Engineer: The target is a transcription regulator TrmB N-terminal domain-containing protein from Candidatus Marsarchaeota.

Target sequence: MKRDITKPNATCLDLLCYLYSLTQLDLEVLLALLKRQGATLDELALVVKRDRTTVFRSLQKLVSAGLCHKEAVGRREGGYYHVYSAASKDRIKTLCETRIDEITNRLKKLVQNLDSELESFTR

Starting antibody Fv, numbered sequentially along each chain: VH: QVQLVQSGAEVKKPGASVKVSCKAFGYTFTVWEIHWVRQAPGQGLEWVGWIGPRNGNTRYAQKFQGRVTMTRDTSISTAYMELSRLRSDDTAVYYCAREEFSGLGWALAYWGQGTMVTVSS VL: DIQMTQSPSSVSASVGDRVTIACQASQSVYFFLNWYQQRPGKAPQLLIYKISSLQSGVPSRFSGSGSGTDFTLTINSLQPEDFATYYCQQDFSEPLTFGGGTKLEIK

This is the structural model for those sequences.
């Protein structure tokens, strides 16, 4: 369910959900990471009480949006595992500002073409 | 069943140190932060800090910075809080508590029974 | 630091009464607001998390409401076992802070 950002009591969490189409689970994963200084996939799955595959999809979405990042940590025996962290609060603000500009510019372009598109439908 | 069991009451002189233990049962110890909260006699609750058991990272309330050290031993699922240079106003019950995450919120869902620390001459 | 102010500091009520306890934060804590019950000589117990969600095992006569800076704990149909001190607590920002407590006395 999409949040209504135009309501007078909208919060910064509503903004994030609107800008990045976040689900409830996506927001839970992000908030868990904002409070913690990093977590493995297995730890996050236990914290948010969901299976690994579902949490992994949420993490991939958040990493792709730049809201989270992952770091490889070496093992003594070789190989590695990943630790996930939320982006800094300042970085998240910057990402939101950039995303707002992107959406605004796209909306302005759509409106600029509205006359010609509406005319094509009347005929 | 999640359970936190703390070490017994301590009586200390001013200037000494005390180390309180908190043994965890019924869950994966490394997943959840352990918080420490104290309560002086007849007073309210005061947060001391937390420790993350996997990596040992800590955060302390500013008033305890420099006097408190939190550690853990993951092999026995036990967290520790050590308070040094004790003074009479450190007399309190010290609780360990485990944070829980549910539906976007964090809360101290599970508490140890408390450890009374008395600091007297 | 975010200061949490509870009122009243104590209240006397009869079994069956409806009691409300107010909690005010010095700045918005969003939904990071919890309530704890502490019976004499016992550890605190989580009662309500995230403003209004009841912890497992908590009777339905307890409810929480509010938003932002102003929050309320309500006990409907007060029972003798509800004799305790109640604390609100914010978990939005460190240090975690508790209200001063409200002592509920049963007549």
């Amino acid at each position: 369910m999409k949040r209504d950002i135009t309501k007078p009591n909208a919060t910064c969490l509503d903004l994030l959900c609107y800008l990045y189409s976040l689900t409830q689970l996506d927001l839970e994963v992000l908030l868990a990471l904002l409070k913690r200084q990093g977590a493995t996939l297995d730890e996050l799955a236990l914290v948010v009480k969901r299976d690994r595959t579902t949490v992994f999809r949420s993490l991939q979405k958040l990493v792709s949006a730049g809201l989270c990042h992952k770091e490889a940590v070496g093992r003594r025996e070789g190989g590695y595992y990943h630790v996930y962290s939320a982006a800094s609060k300042d970085r998240i603000k910057t990402l939101c500002e950039t995303r707002i500009d992107e959406i605004t510019n796209r909306l302005k372009k759509l409106v600029q073409n509205l006359d010609s598109e509406l005319e094509s439908f009347t005929r | 069943q999640v359970q936190l069991v703390q070490s017994g009451a301590e009586v200390k002189k001013p200037g000494a140190s005390v180390k309180v233990s908190c043994k965890a049962f019924g869950y994966t110890f490394t997943v959840w932060e352990i918080h420490w909260v104290r309560q002086a006699p007849g007073q309210g609750l005061e947060w001391v800090g937390w420790i993350g058991p996997r990596n040992g990272n800590t955060r302390y309330a500013q008033k305890f910075q420099g006097r408190v050290t939190m550690t853990r031993d993951t092999s026995i699922s036990t967290a520790y809080m050590e308070l040094s240079r004790l003074r009479s106003d450190d007399t309190a019950v010290y609780y360990c508590a485990r944070e829980e995450f549910s539906g976007l919120g964090w809360a101290l869902a599970y508490w140890g029974q408390g450890t009374m620390v008395t600091v007297s001459s | 630091d975010i200061q949490m102010t509870q009122s009243p500091s104590s209240v006397s009520a009869s079994v069956g009464d409806r009691v409300t306890i107010a909690c005010q934060a010095s700045q918005s804590v969003y939904f990071f607001l919890n309530w704890y019950q502490q019976r004499p000589g016992k550890a605190p117990q989580l009662l309500i998390y995230k403003i209004s969600s009841l912890q497992s095992g908590v009777p339905s006569r307890f409810s929480g409401s509010g938003s932002g800076t102003d929050f309320t704990l309500t006990i409907n149909s007060l029972q003798p076992e509800d004799f305790a001190t109640y604390y609100c607590q914010q978990d939005f920002s460190e240090p975690l802070t508790f209200g001063g407590g409200t002592k509920l006395e049963i007549k």

Analyst: Every structure and binding outcome here is computed rather than measured.

Engineer: The first design is VH R54G/N57K. Arg54 forms a salt bridge with target Glu43 and a hydrogen bond to the Gly38 backbone, while Asn57 has no steady contact. Is the predicted effect on affinity positive, negative or null?

Analyst: Strongly negative, with no reliable bound pose. Losing the arginine's bonds is a plausible cause, but the two swaps can't be separated.

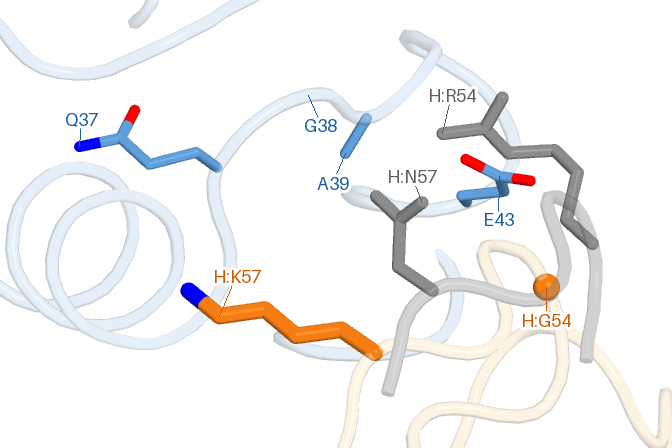
VH R54G/N57K near target Gln37, Gly38 and Glu43, with old side chains gray, new ones orange and target residues blue. Throughout, dashed lines are the polar contacts of just the one model drawn; a bond that most other predictions lack is treated as absent in the text.

Engineer: VH Trp32 rests against target Val47, and VH Ser102 has no lasting contact. Following W32I/S102D, how does the binder compare with the baseline, still the starting design?

Analyst: It is predicted to bind far worse, and its placement is uncertain. Either the lost ring or the added charge could be responsible.

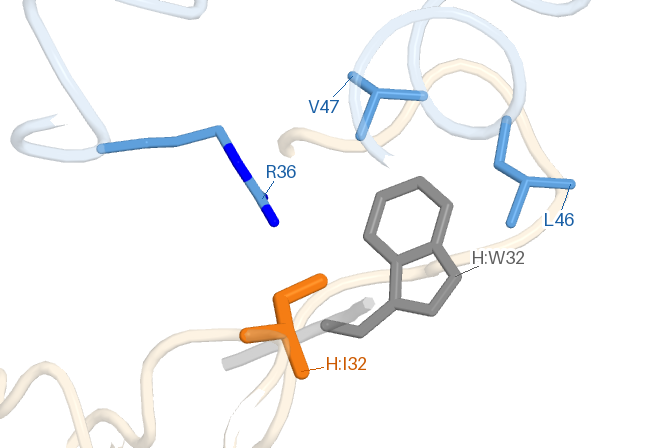
VH W32I beside target Arg36, Leu46 and Val47.

Engineer: VH Trp106 lies against target Ala32 and Lys35. Evaluate W106E against the baseline.

Analyst: It probably underperforms by a wide margin, and no dependable complex emerges. A charged glutamate seems a poor substitute for a broad ring covering a helix surface.

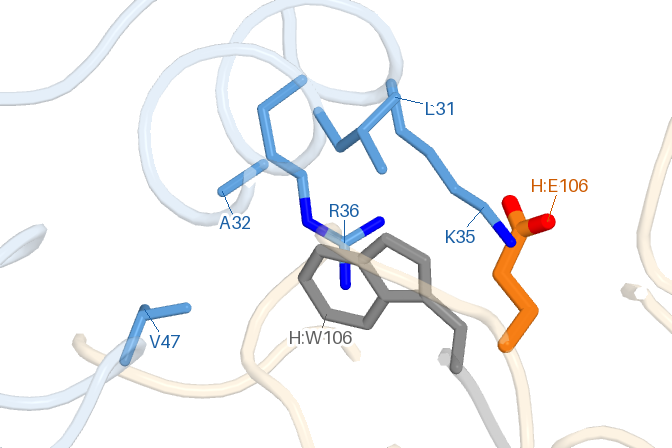
VH W106E laid onto the earlier design's pose, near target Ala32, Lys35 and Val47.

Engineer: Next is VH W32F/F101A. Trp32 touches target Val47, while Phe101 meets Glu28, Ala32, Val47 and Val48 and hydrogen-bonds through its backbone to Lys49. Should I expect a boost in binding?

Analyst: No, expect a steep decline, with no trustworthy pose. Alanine probably leaves a hydrophobic gap, though the smaller ring at VH 32 may contribute.

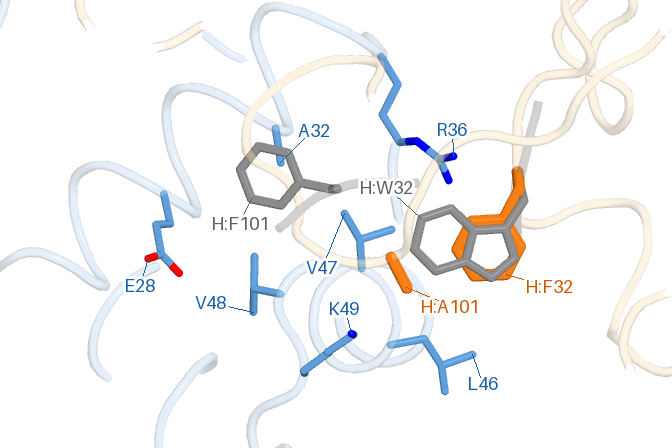
VH W32F/F101A among target Glu28, Ala32, Val47 and Val48.

Engineer: VH Glu33 forms a salt bridge with target Arg36. Is E33N a favorable change for binding?

Analyst: Yes, it is predicted to be favorable, and it becomes the baseline. Asn33 only grazes Arg36, but VL Phe92 gains a backbone hydrogen bond to target Lys35, and VH Glu99 switches its salt bridge from Lys35 to Arg36. Removing one acid may let the neighboring charges pair more comfortably.

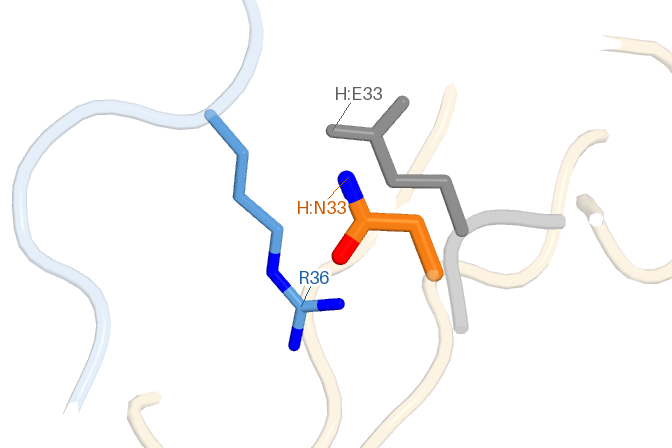
VH E33N beside target Arg36.

Engineer: VH E99D shortens that glutamate now paired with target Arg36. Is the effect on affinity positive, negative or null?

Analyst: Positive in the predictions, so the baseline now carries E33N/E99D. Asp99 keeps the bridge. VH Trp32 reaches target Leu46, and VH Trp50 and Asn57 engage target Gln37. However, VH Leu104 leaves target Leu27, and VL Asp91 loses its salt bridge to target Lys35. The shorter acid may let the loops sit differently while preserving the Arg36 pairing.

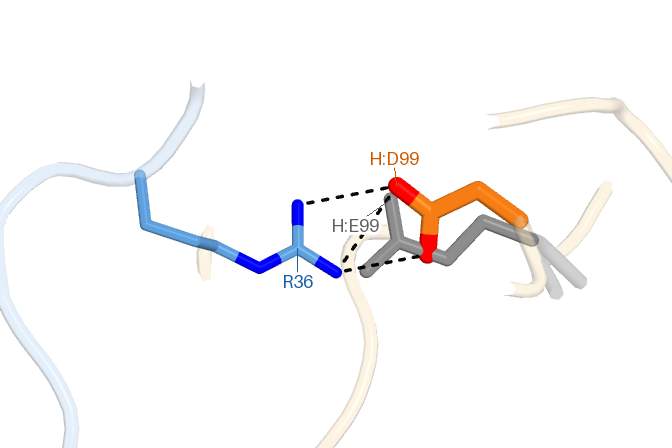
VH E99D beside target Arg36.

Engineer: VH Phe101 now nestles among target Glu28, Leu31, Ala32, Val47 and Val48. Following F101S, how does binding compare with the baseline?

Analyst: It is modelled as far worse. Serine merely brushes target Val47 and Lys49, and VH Trp106 loses target Arg36, although VL Tyr30 picks up target Thr11. A small polar side chain apparently cannot fill this largely hydrophobic patch.

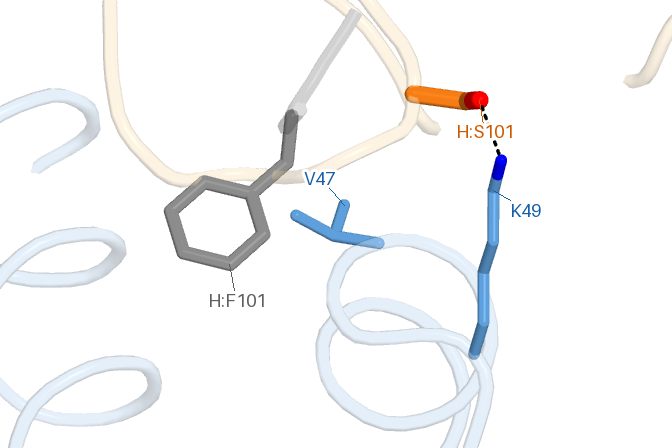
VH F101S near target Val47 and Lys49, with the old binder laid onto the new pose.

Engineer: VH Asp99 holds the salt bridge to target Arg36. Should I expect D99T to boost binding?

Analyst: No, expect a decline. Threonine makes no steady contact, VH Trp106 slips off Arg36, and the positive VH Arg54 ends up near that same arginine. The acid probably both holds Arg36 in place and offsets its charge.

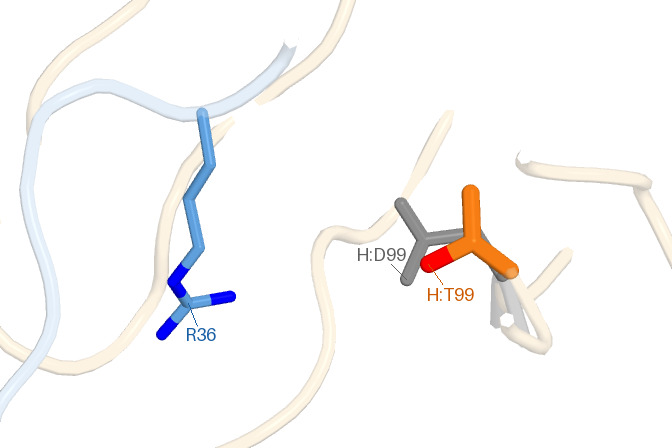
VH D99T beside target Arg36.

Engineer: VH Arg54 still bonds to target Glu43 and the Gly38 backbone. Is R54L favorable?

Analyst: No, it is predicted to be unfavorable. Leucine leans on Glu43 but makes neither bond, and VH Trp32 loses target Leu46. Contacts do appear between VH Asn57 and the target's Gln37 backbone, VH Leu104 and target Leu27, and VL Asp91 and target Lys35, but they apparently don't compensate.

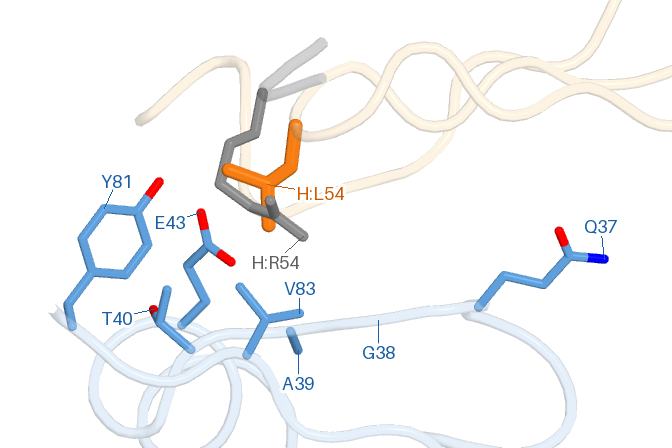
VH R54L near target Gln37, Gly38 and Glu43.

Engineer: VH N33E/R54E changes that same arginine along with Asn33, which now rests on target Arg36. Is the effect on affinity positive, negative or null?

Analyst: The computed effect is strongly negative, with no settled pose. Glu54 may repel target Glu43, and Glu33 may crowd VH Asp99 with like charge, but their shares are unknown.

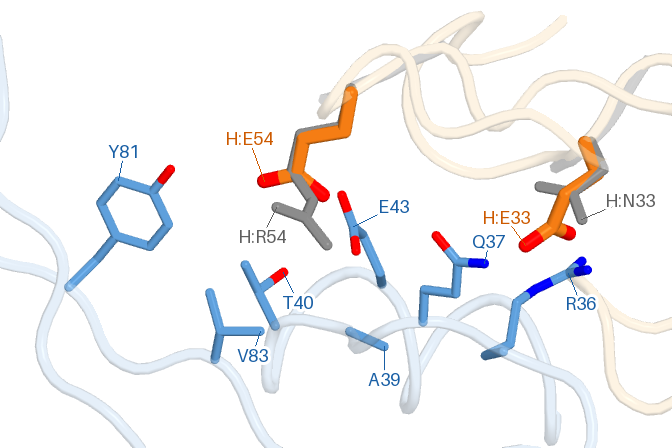
VH N33E/R54E laid onto the earlier design's pose, near target Arg36 and Glu43.

Engineer: VH Trp32 covers target Leu46 and Val47. Following W32I alone, how does the binder compare with the baseline?

Analyst: It is expected to bind far worse, and it can't be placed reliably. Isoleucine is hydrophobic too, so the breadth of the tryptophan ring probably matters.

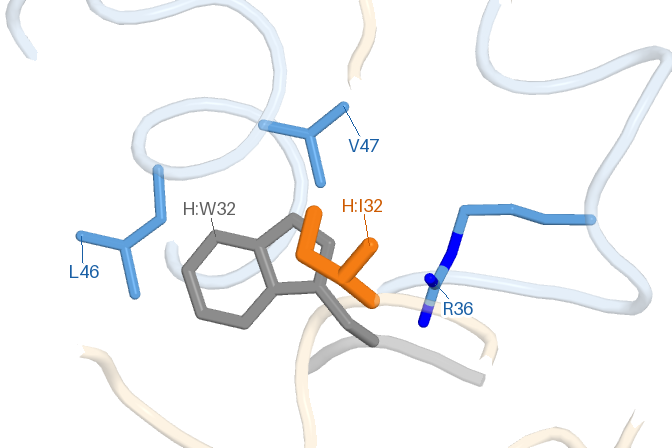
VH W32I near target Arg36, Leu46 and Val47.

Engineer: VH Gly52 has no steady contact, and VH Arg59 just skims target Gln37. Evaluate G52H/R59S.

Analyst: It probably outperforms the baseline, and both swaps carry forward. His52 sits against target Arg36, which gains a hydrogen bond from VH Asn33, and VH Leu104 regains target Leu27. Ser59 has no stable partner, and VH Trp50 and Asn57 release Gln37. Enclosing Arg36 more fully may explain the gain, but neither swap can be credited alone.

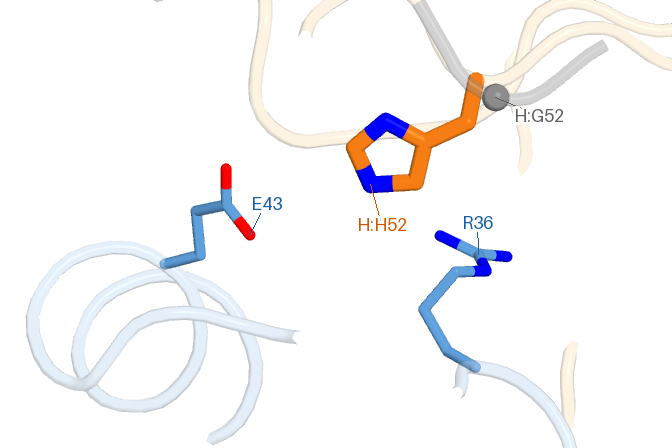
VH G52H near target Arg36 and Glu43.

Engineer: VH Thr30 lightly touches target Glu43, and VH Trp32 still covers target Leu46 and Val47. Should I expect T30H/W32L to boost binding?

Analyst: No, expect a large decline. His30 hardly reaches Glu43, Leu32 only grazes Val47, and VH Leu104 loses target Leu27 and Glu28. Given W32I, the missing ring is the likelier cause, though histidine may contribute.

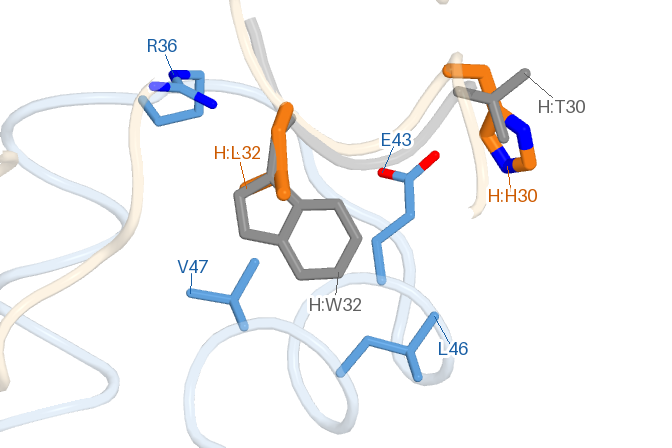
VH T30H/W32L near target Glu43, Leu46 and Val47.

Engineer: VH Trp106 now spans target Ala32, Lys35, Arg36 and Val47. Is W106G favorable?

Analyst: No, the prediction is highly unfavorable, without a convincing pose. Glycine has no side chain, so it probably leaves a cavity and loosens the loop.

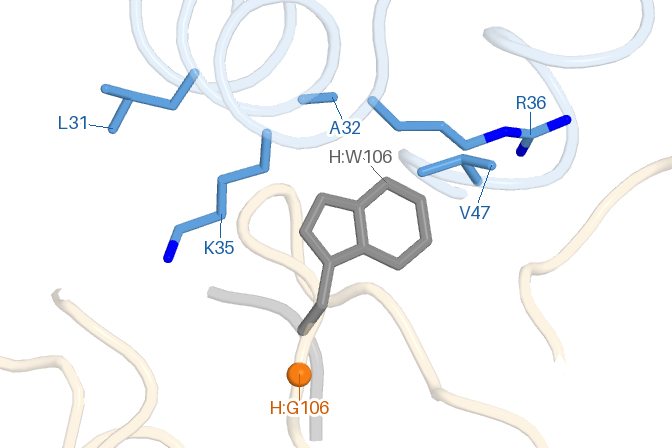
VH W106G near target Ala32, Lys35, Arg36 and Val47.

Engineer: Besides bonding to target Gly38 and Glu43, VH Arg54 now touches target Thr40 and hydrogen-bonds to Tyr81. Is the effect of R54E alone positive, negative or null?

Analyst: Strongly negative for predicted affinity, with no reliable pose. The swap removes the salt bridge and probably repels Glu43, which would explain a larger drop than with neutral leucine.

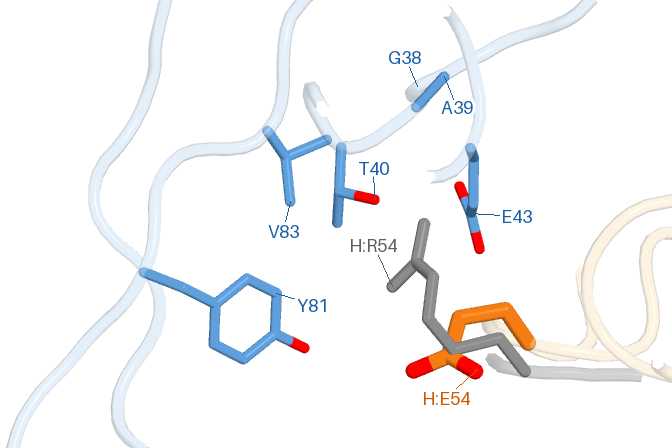
VH R54E near target Gly38, Thr40, Glu43 and Tyr81.

Engineer: Which design is best overall?

Analyst: VH E33N/G52H/R59S/E99D, with VL unchanged. It is predicted to bind far better than the start, with moderate confidence in its interface.

Final sequence: VH: QVQLVQSGAEVKKPGASVKVSCKAFGYTFTVWNIHWVRQAPGQGLEWVGWIHPRNGNTSYAQKFQGRVTMTRDTSISTAYMELSRLRSDDTAVYYCARDEFSGLGWALAYWGQGTMVTVSS VL: DIQMTQSPSSVSASVGDRVTIACQASQSVYFFLNWYQQRPGKAPQLLIYKISSLQSGVPSRFSGSGSGTDFTLTINSLQPEDFATYYCQQDFSEPLTFGGGTKLEIK

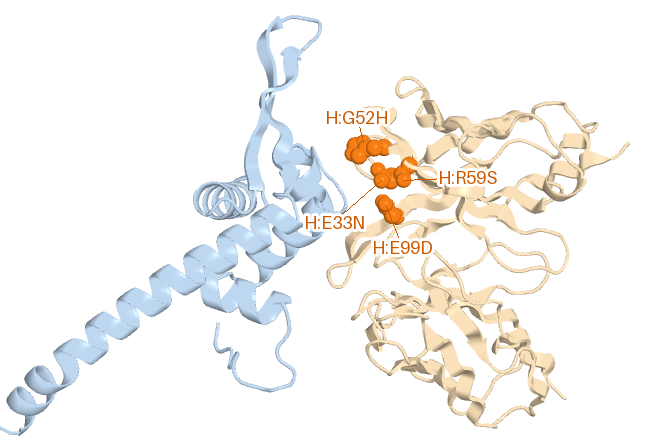
The whole final complex, with the target pale blue, the binder pale orange and side chains that differ from the start as orange spheres.

Engineer: What does this target want from a binder?

Analyst: The predictions favor large aromatics on its helices: VH Trp32 over target Leu46 and Val47, VH Phe101 among target Leu31, Ala32, Val47 and Val48, and VH Trp106 across target Ala32, Lys35 and Arg36. They also favor arginine at VH 54 facing target Glu43, and a short acid at VH 99 paired with target Arg36. Neutral VH Asn33 suits that site too, as may VH His52, which appears only together with Ser59.

Other modelled contacts, never varied here, join VH Glu100 to target Lys49, VH Leu104 to target Leu27 and Leu31, and VL Phe31 to target Leu13.

The predictions argue against replacing the three VH aromatics with small, aliphatic or polar side chains, neutralizing VH 54 or 99, or placing an acid at VH 54 opposite target Glu43.